# Fitting a minibinder to an aromatic patch with a charged rim

A surface that mixes exposed hydrophobic groups with charges and open backbone poses a chemical problem: a binder must cover the greasy parts without stranding polar groups that water would otherwise satisfy. The target here, a Siphovirus-type tail component C-terminal domain-containing protein from Eubacteriales, offered such a site, built largely from loops. All structures and binding outcomes described here were computed, not measured.

Target sequence: MQTIPEYICANLDTGQSIHFAPDTWFWVTSISGEDGLDISFSETQAAGQIGKSINGRAVGSRSVTVTGDIVGDYDASERLLKRLIQAGAPLRWTKILGTERWYLDGEAQRLPEVDGEPGLLHFQFKIKCPYPYWRTEETVTTMLGGLDSTWFPTPVSTAGSWYISQYRQSLYTTVVNTGNQETAFTLDLRATARVLNPMLWHNGTRTFIRLNKEMLPGERAVISTEEDKLGCTYYGADGSEQDGFRWMDYDTDWWMTLAPGDNVLRLTAEEGRENLTVTIKAPKGVASNV

Starting minibinder, 93 residues: SKEAKEEILELFQEVIDFVESKIGKDIDKEELGDGLFELMLMVLRLLDKDGRKQVQPIFRDIMYKVDGNFDDKDKKEVIDLLYEGRRVFLQNV

Backbone model:
């Protein structure tokens, strides 16, 4: 049995929203653009070459066209739809599949058009989503730099193997991306005492994000790998804010992402690792289709 | 965007001209460093993952030379690296 999807369109400026579901006055009858994405190719052809060579590829924005009916409270419902979806308004289009919620952020590409006869109104609108992938709500994963060295007793045969496995697991944290598309994330580094040159290692890609900075107690760095927000903001213990990009290691993986599935991460530092707390904020899942 | 691309190309040239004007002279490494970090951030924000991988070694080499003694030989090499960085940037936007 296929789950019947419901939808929410929210205006992020006003906080108002419309729920599109069988038990509301707003019913979606057809929706396009929620599946599939076109990929643009950059191609060249040498003189005498059969076919072409692909030099690059890009995924563009997504356009979602929503067609449906207003099935009650017609005047109020039409006014709400038109008030909600305004030019320039930041919109969140959410698809609800049972307990799963996936969203796209965008703006109206076509404002609501409503027509029909008394007792049955038809609507259509279109949302342009510059970021084309569906996302779930963000999750927060916390990593601690310190280890309790007193728990590692004298190993025995099978028990020793068990201890080594647990010890290895405690050095690494796994962050799971439940979607089918890699995602950027926000990294929040916090020092409870002195930390020298903290680093986040991504085992799967064998790359790192490293801050070449002596962090003092109460200081914090926020690093984003999201394409248009790439950078580092550094906070003093008093909450003062400054640009920290100048301290990022020259070999940092500026494009580090959480791949679909398991991402095994390790927190290290040159000195004071035990004083470092790291928080990773990312969508639990990112998907090209839902 | 076209505006961001043009701004980056202008900044490339400004940094190149600054280093070139200081061949045979003392150079303010802090002023150069500020320009290089601004340029690097702007370039990285505009490029995708593959573009970033291509430019990162170039900026790394520039920064290591600036952080060292940074004599006139290094200044000329940094200028060459800045032109290479610009070329790689243009290939990836």
């Amino acid at each position: 049995m296929q789950t019947i999807p419901e939808y929410i369109c929210a205006n992020l400026d006003t906080g108002q929203s419309i729920h599109f579901a069988p038990d509301t006055w707003f019913w979606v009858t057809s929706i396009s653009g929620e599946d599939g994405l076109d990929i643009s190719f950059s191609e060249t052809q040498a003189a005498g070459q059969i076919g072409k060579s692909i030099n690059g590829r890009a995924v563009g924005s997504r356009s979602v066209t929503v067609t449906g009916d207003i099935v009650g409270d017609y005047d109020a419902s039409e006014r709400l739809l038109k008030r909600l979806i305004q030019a320039g308004a930041p919109l969140r289009w959410t698809k609800i599949l049972g307990t799963e919620r996936w969203y796209l952020d965008g703006e109206a590409q076509r404002l609501p058009e409503v027509d029909g006869e008394p007792g049955l109104l038809h609507f259509q609108f279109k949302i342009k989503c510059p970021y084309p992938y569906w996302r779930t709500e963000e999750t927060v994963t916390t990593m601690l730099g310190g280890l309790d060295s007193t728990w590692f007793p004298t190993p025995v045969s099978t028990a020793g193997s068990w201890y080594i496995s647990q010890y290895r697991q405690s050095l690494y944290t796994t962050v799971v991306n439940t979607g089918n598309q890699e995602t950027a994330f926000t990294l929040d580094l916090r020092a409870t005492a002195r930390v020298l040159n903290p680093m986040l290692w991504h085992n799967g890609t064998r790359t790192f994000i490293r801050l070449n900075k002596e962090m003092l107690p109460g200081e914090r760095a926020v690093i984003s790998t999201e394409e248009d927000k790439l950078g580092c903001t550094y906070y003093g213990a008093d909450g003062s804010e400054q640009d920290g990009f100048r301290w990022m290691d020259y070999d940092t993986d500026w494009w580090m992402t959480l791949a679909p599935g398991d991402n095994v991460l390790r927190l290290t530092a040159e000195e004071g690792r035990e004083n470092l707390t790291v928080t990773i904020k990312a969508p639990k899942g990112v998907a090209s289709n839902v | 965007s076209k505006e961001a691309k043009e701004e980056i190309l202008e900044l490339f040239q400004e940094v190149i001209d600054f280093v070139e004007s200081k061949i045979g002279k003392d150079i303010d490494k802090e002023e150069l460093g500020d320009g290089l970090f601004e340029l690097m951030l702007m370039v990285l924000r505009l490029l995708d993952k593959d573009g970033r991988k291509q430019v990162q070694p170039i900026f790394r080499d520039i920064m290591y030379k600036v952080d060292g003694n940074f004599d006139d030989k290094d200044k000329k090499e940094v200028i060459d690296l800045l032109y290479e960085g610009r070329r790689v940037f243009l290939q990836n936007v």

The binder initially engaged through two helices. On helix 2, F37, M40, L41 and L44 covered a patch formed by target L230, F245, Y250 and W254. Helix 3 lay along the target loop from Y250 to W255. Binder R45, R52 and Q56 hydrogen-bonded to target backbone.

In each round, a script made replacements in the best design so far, called the reference, and the variant was compared with it.

## Round 1: R45H+R60N+M63F

R45H+R60N+M63F was predicted to bind far worse. In the reference, R45 had hydrogen-bonded to the backbone of target L230, R60 had formed a salt bridge with target D251, and M63 had rested on target Y250. The variant could not be placed reliably, so its contacts were unknown. Losing the reach and charge of both arginines was one plausible cause.

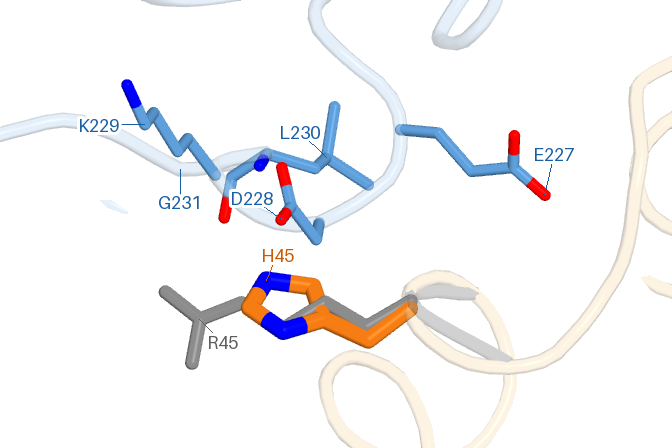
R45H, overlaid on the earlier pose near target D228, K229 and L230, with the old side chain gray, the new one orange and target residues blue. Throughout, dashed lines are the polar contacts of just the one model drawn; the text goes by what most predictions agree on, which may be fewer bonds.

## Round 2: R52V+Q56L

By the model, R52V+Q56L was much less likely to bind. R52 had hydrogen-bonded to the backbone of target E227 and W254, and Q56 to that of target Y250 and T252. Valine and leucine side chains cannot make such bonds, which may explain why no dependable binding geometry emerged.

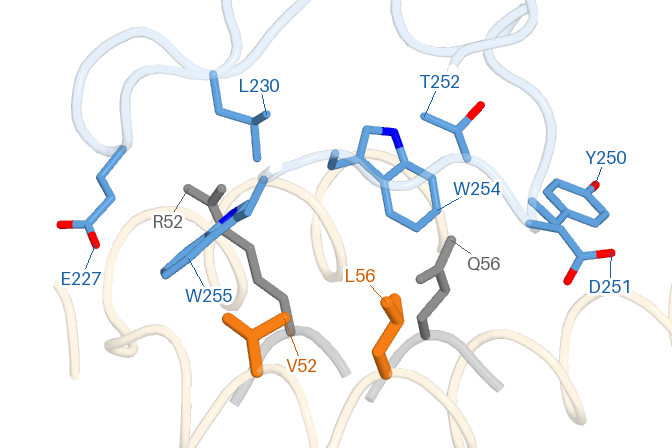
R52V+Q56L beside target E227, Y250, T252, W254 and W255.

## Round 3: L41K

L41K was expected to enhance affinity, and the variant became the reference. Leucine had lain against target F245; lysine kept that contact and added a salt bridge to target D243. Lysine probably suited this border position because its hydrocarbon stem can cover a ring while its tip reaches a carboxylate. The gain came even though binder E38 now sat near the similarly charged target D243.

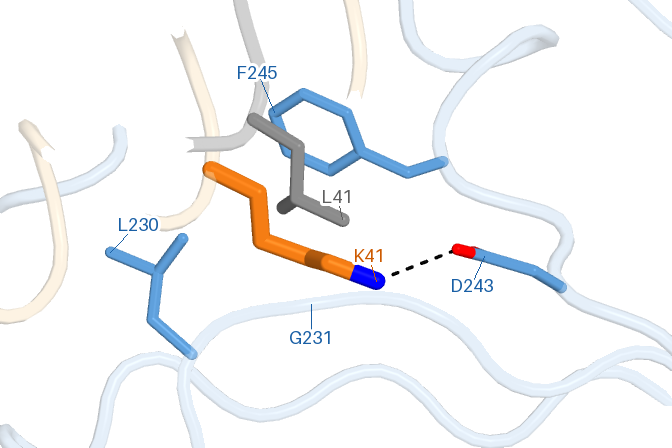
L41K with target L230, D243 and F245.

## Round 4: M40W+R45L+K53L

M40W+R45L+K53L was predicted to be deleterious and was dropped. W40 reached target Y250 as well as F245. However, L45 touched target L230 without arginine's backbone hydrogen bond, and L53 gave up lysine's contact with target W255. A salt bridge from binder K49 to target E182 also disappeared. Extra hydrophobic contact apparently did not repay these losses.

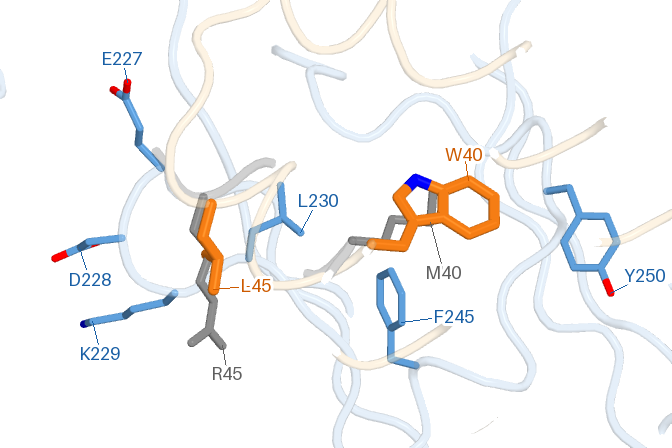
M40W+R45L near target L230, F245 and Y250.

## Round 5: F37Y+R52L

A large reduction in affinity was expected for F37Y+R52L. Y37 kept phenylalanine's packing and added hydrogen bonds to target Y250 and the target R246 backbone. L52 lay against target W254 and W255 but lacked arginine's bond to the W254 backbone, while binder K49 and K53 also lost contacts. Weaker anchoring of helix 3 was a reasonable explanation, although a cost from tyrosine could not be excluded.

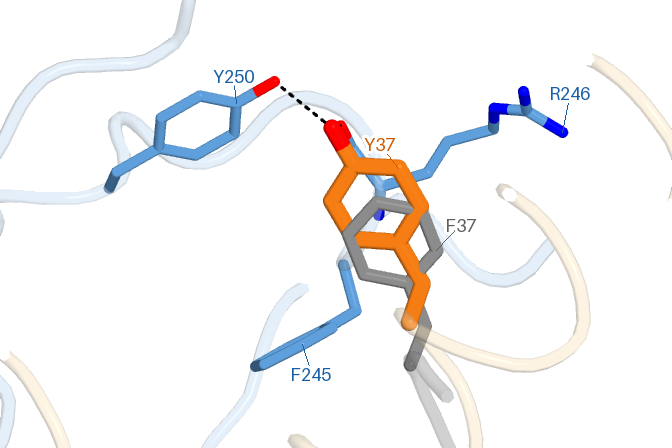
F37Y among target F245, R246 and Y250.

## Round 6: E7A+D48P+F59W

E7A+D48P+F59W was predicted to bind better, and all three replacements were carried forward. Their own contacts did not explain why: positions 7 and 59 had no persistent target partner, and position 48 only grazed target R57, before and after.

Elsewhere, binder L44 gained packing with target F245, and binder D67 with target Y250. Binder Q56 exchanged its hydrogen bond to the target T252 backbone for one to target D251. Proline restricts backbone motion and might have stiffened the loop between the binding helices, but its effect was not isolated.

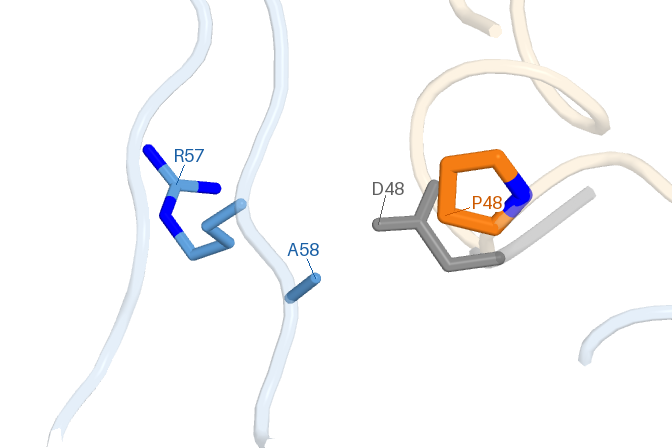
D48P next to target R57 and A58.

## Round 7: G33K+Q56N

G33K+Q56N was predicted to be beneficial and joined the reference. On helix 2, K33 only brushed target R246 and Y250, where glycine had made no lasting contact. The shorter N56 retained glutamine's hydrogen bond to the target Y250 backbone and its contact with target W255, but not its bond to target D251. Binder E30 gained a salt bridge to target R246, and binder R52 settled against target L230, so the benefit may have been indirect.

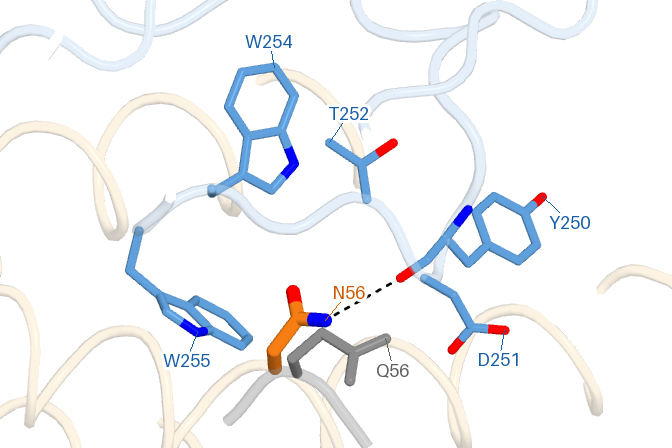
Q56N alongside target Y250, D251, T252 and W255.

## Round 8: D50T+R60D

D50T+R60D made the design far less likely to bind, by the model. Both helix 3 residues had formed salt bridges, D50 with target R57 and R60 with target D251. No trustworthy complex was obtained. In the old geometry, threonine would have removed one charge pair, while aspartate would have turned the other into a repulsion.

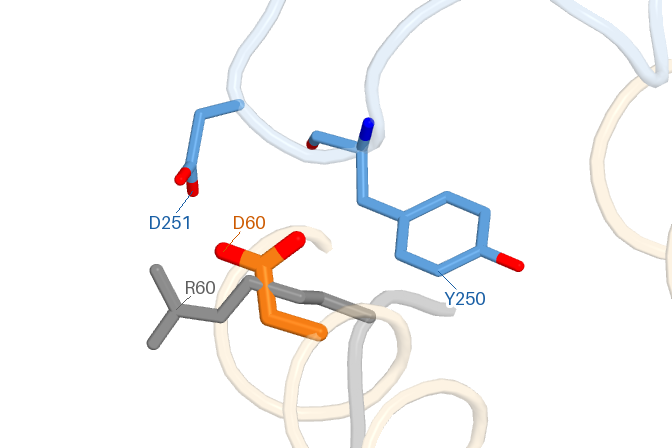
R60D near target Y250 and D251.

## Round 9: K41T+L44F

K41T+L44F was expected to reduce affinity sharply. Threonine scarcely reached target D243 and F245, both of which lysine had engaged. F44 kept leucine's contacts with target L230 and W254 but lost target F245, and binder N56 lost its backbone hydrogen bond. One side chain seemed too short and the other poorly shaped, though their costs could not be separated.

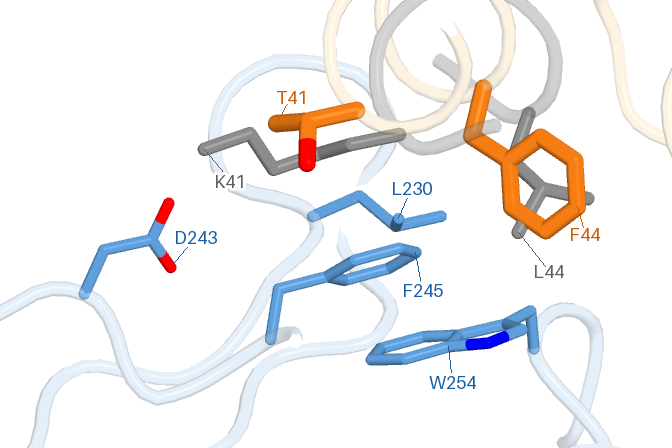
K41T+L44F with target L230, D243, F245 and W254.

## Round 10: D34S+Y64F

D34S+Y64F was predicted to be neutral, so the reference stood. Serine gave up aspartate's salt bridge to target R246, while F64 rested on target Y250 as tyrosine had. Neither that bridge nor the tyrosine hydroxyl appeared essential; exposed salt bridges often contribute little because water competes for both charges.

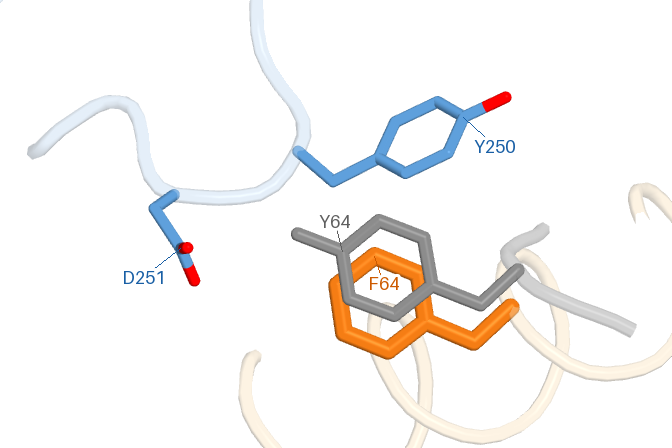
Y64F beside target Y250 and D251.

## Round 11: F37Y+N56K

With F37Y+N56K, the design was predicted to bind much worse. Y37 again added a hydrogen bond to the target R246 backbone. K56 bonded to the backbone of target D251 and T252 instead of Y250, while binder R52 lost its bonds to the backbone of target T225 and W254 and its contact with target L230. The longer, positive lysine may have displaced that arginine, but F37Y remained a possible contributor.

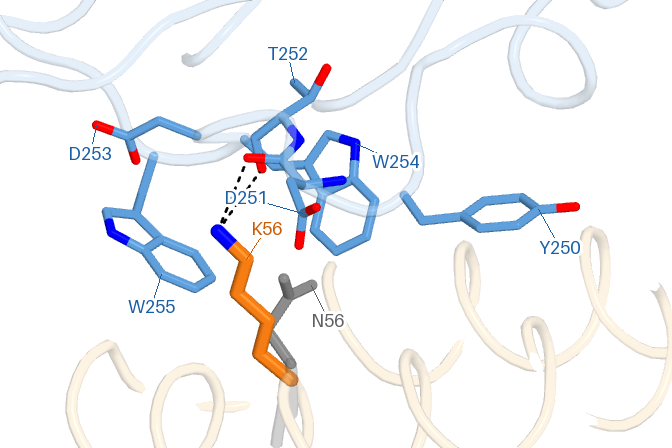
N56K against the target loop from Y250 to W255.

## Round 12: L44K+K53E+D67F

L44K+K53E+D67F was predicted to be strongly deleterious. L44 had nestled among target L230, F245 and W254, K53 had touched target W255, and D67 had hydrogen-bonded to target Y250. The variant's placement was too uncertain to interpret. Burying a charge at position 44 would probably have been costly, although the other replacements could also have mattered.

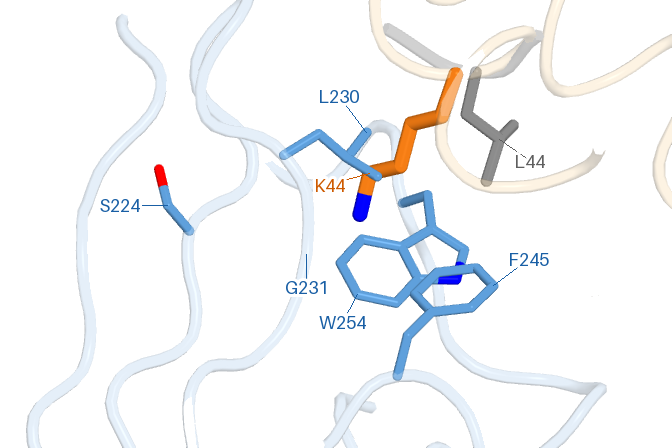
L44K, superimposed on the earlier pose, among target L230, F245 and W254.

## Round 13: D34W+M40V+K41Y

D34W+M40V+K41Y was expected to reduce affinity greatly. All three new side chains made contact, W34 with target R246, and V40 and Y41 with target F245. Yet the salt bridges from binder positions 30, 34 and 41 vanished, along with the backbone hydrogen bond made by N56. New contacts from binder R45 and R60 apparently could not compensate. As in round 3, position 41 seemed to need more than packing.

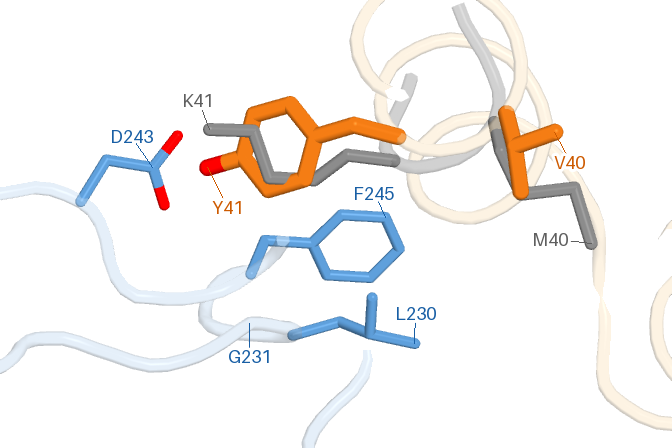
M40V+K41Y near target L230, D243 and F245.

## Round 14: F37Q

F37Q alone was predicted to bind worse. Glutamine still touched target F245 and R246 and added a hydrogen bond to the latter's backbone, but it lost phenylalanine's contact with target Y250. This single replacement suggested that a ring spanning all three residues was worth more than an extra hydrogen bond.

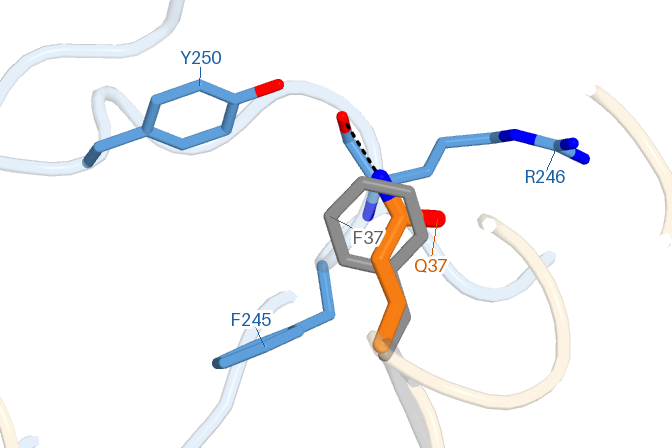
F37Q with target F245, R246 and Y250.

## Round 15: Y64V

Y64V left predicted binding about unchanged and was not retained. Tyrosine had leaned on target Y250, whereas valine hardly reached it. Together with round 10, this suggested that position 64 was peripheral, even though it shared a target partner with the more sensitive F37.

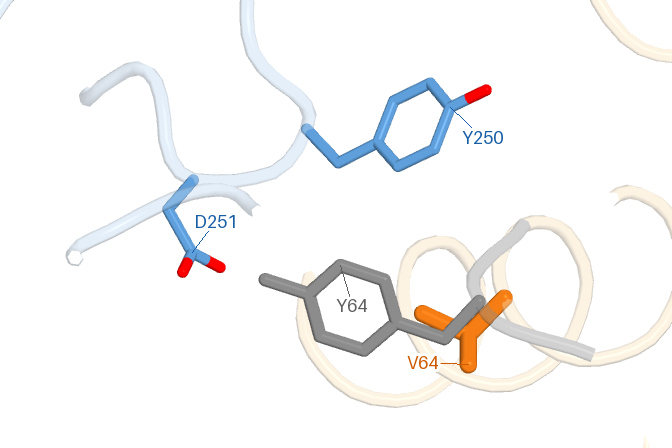
Y64V next to target Y250 and D251.

## Round 16: F37H+Y64F+D67N

The model rated F37H+Y64F+D67N much less likely to bind. All three positions loosened their hold on target Y250: H37 touched only target F245 and R246, F64 had no stable partner, and N67 lost aspartate's hydrogen bond. Binder E30 also lost its salt bridge. Since Y64F had been tolerated earlier, positions 37 and 67 were the likelier causes.

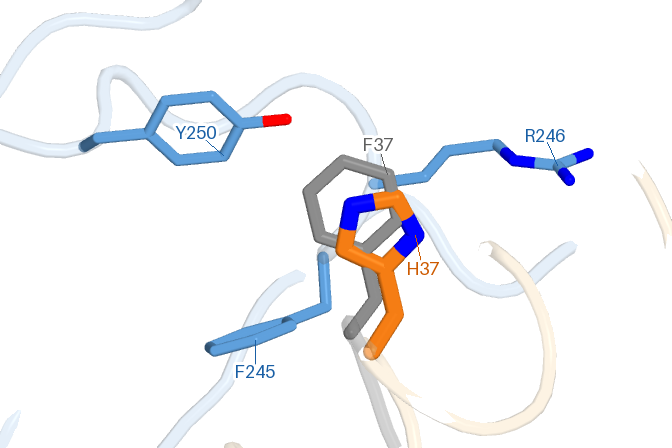
F37H amid target F245, R246 and Y250.

## Round 17: E30N

E30N was predicted to be neutral, leaving the reference in place. Asparagine lost glutamate's salt bridge to target R246 and found no other lasting contact. That bridge, which had appeared in round 7, was therefore unlikely to explain that round's gain by itself.

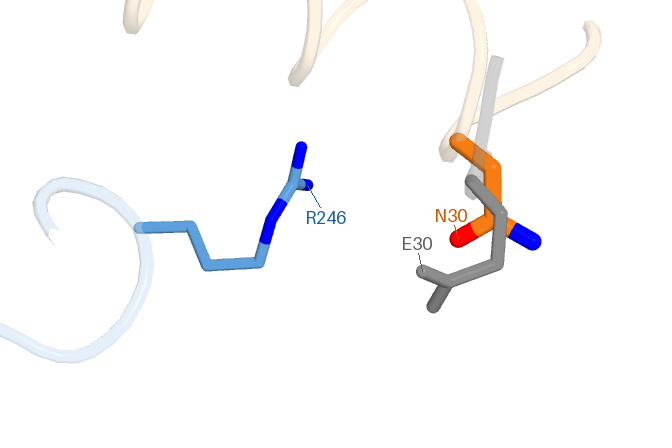
E30N near target R246.

## The resulting design

The best design came from round 7 and carried E7A+G33K+L41K+D48P+Q56N+F59W. It was predicted to bind far better than the start, with a confidently modelled interface.

Final sequence: SKEAKEAILELFQEVIDFVESKIGKDIDKEELKDGLFELMKMVLRLLPKDGRKQVNPIWRDIMYKVDGNFDDKDKKEVIDLLYEGRRVFLQNV

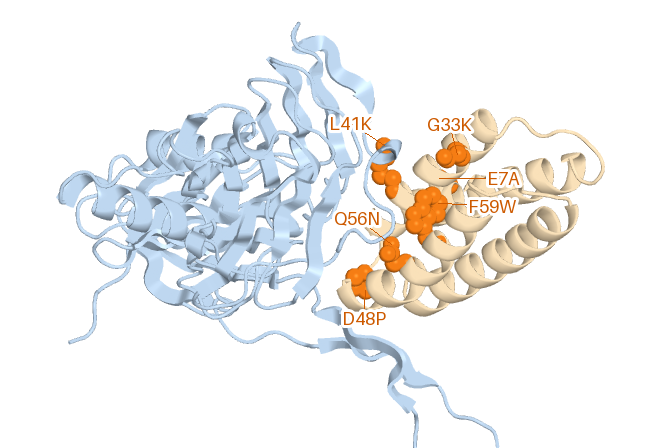
The whole final complex, with the target pale blue, the binder pale orange and side chains that differ from the start as orange spheres.

## What this target wants from a binder

The predictions favored a hydrophobic center on binder helix 2: phenylalanine at 37 spanning target F245, R246 and Y250, and leucine at 44 among target L230, F245 and W254, with M40 alongside. At its edge they favored lysine at 41, which combined packing with a salt bridge to target D243. The preferences at 37 and 41 were the clearest, because single replacements supported them.

Around that center, the predictions favored side chains able to hydrogen-bond to target backbone, namely binder R45, R52 and N56. They also favored binder D50 and R60 opposite target R57 and D251, and binder D67 against target Y250, although all this evidence came from combined replacements. Binder positions 30, 34 and 64 each tolerated some change.

The changes to avoid, by these predictions, were trading backbone-binding side chains for aliphatic ones, putting polar or charged groups in the hydrophobic center, and removing or reversing the positive charges facing target D243 and D251.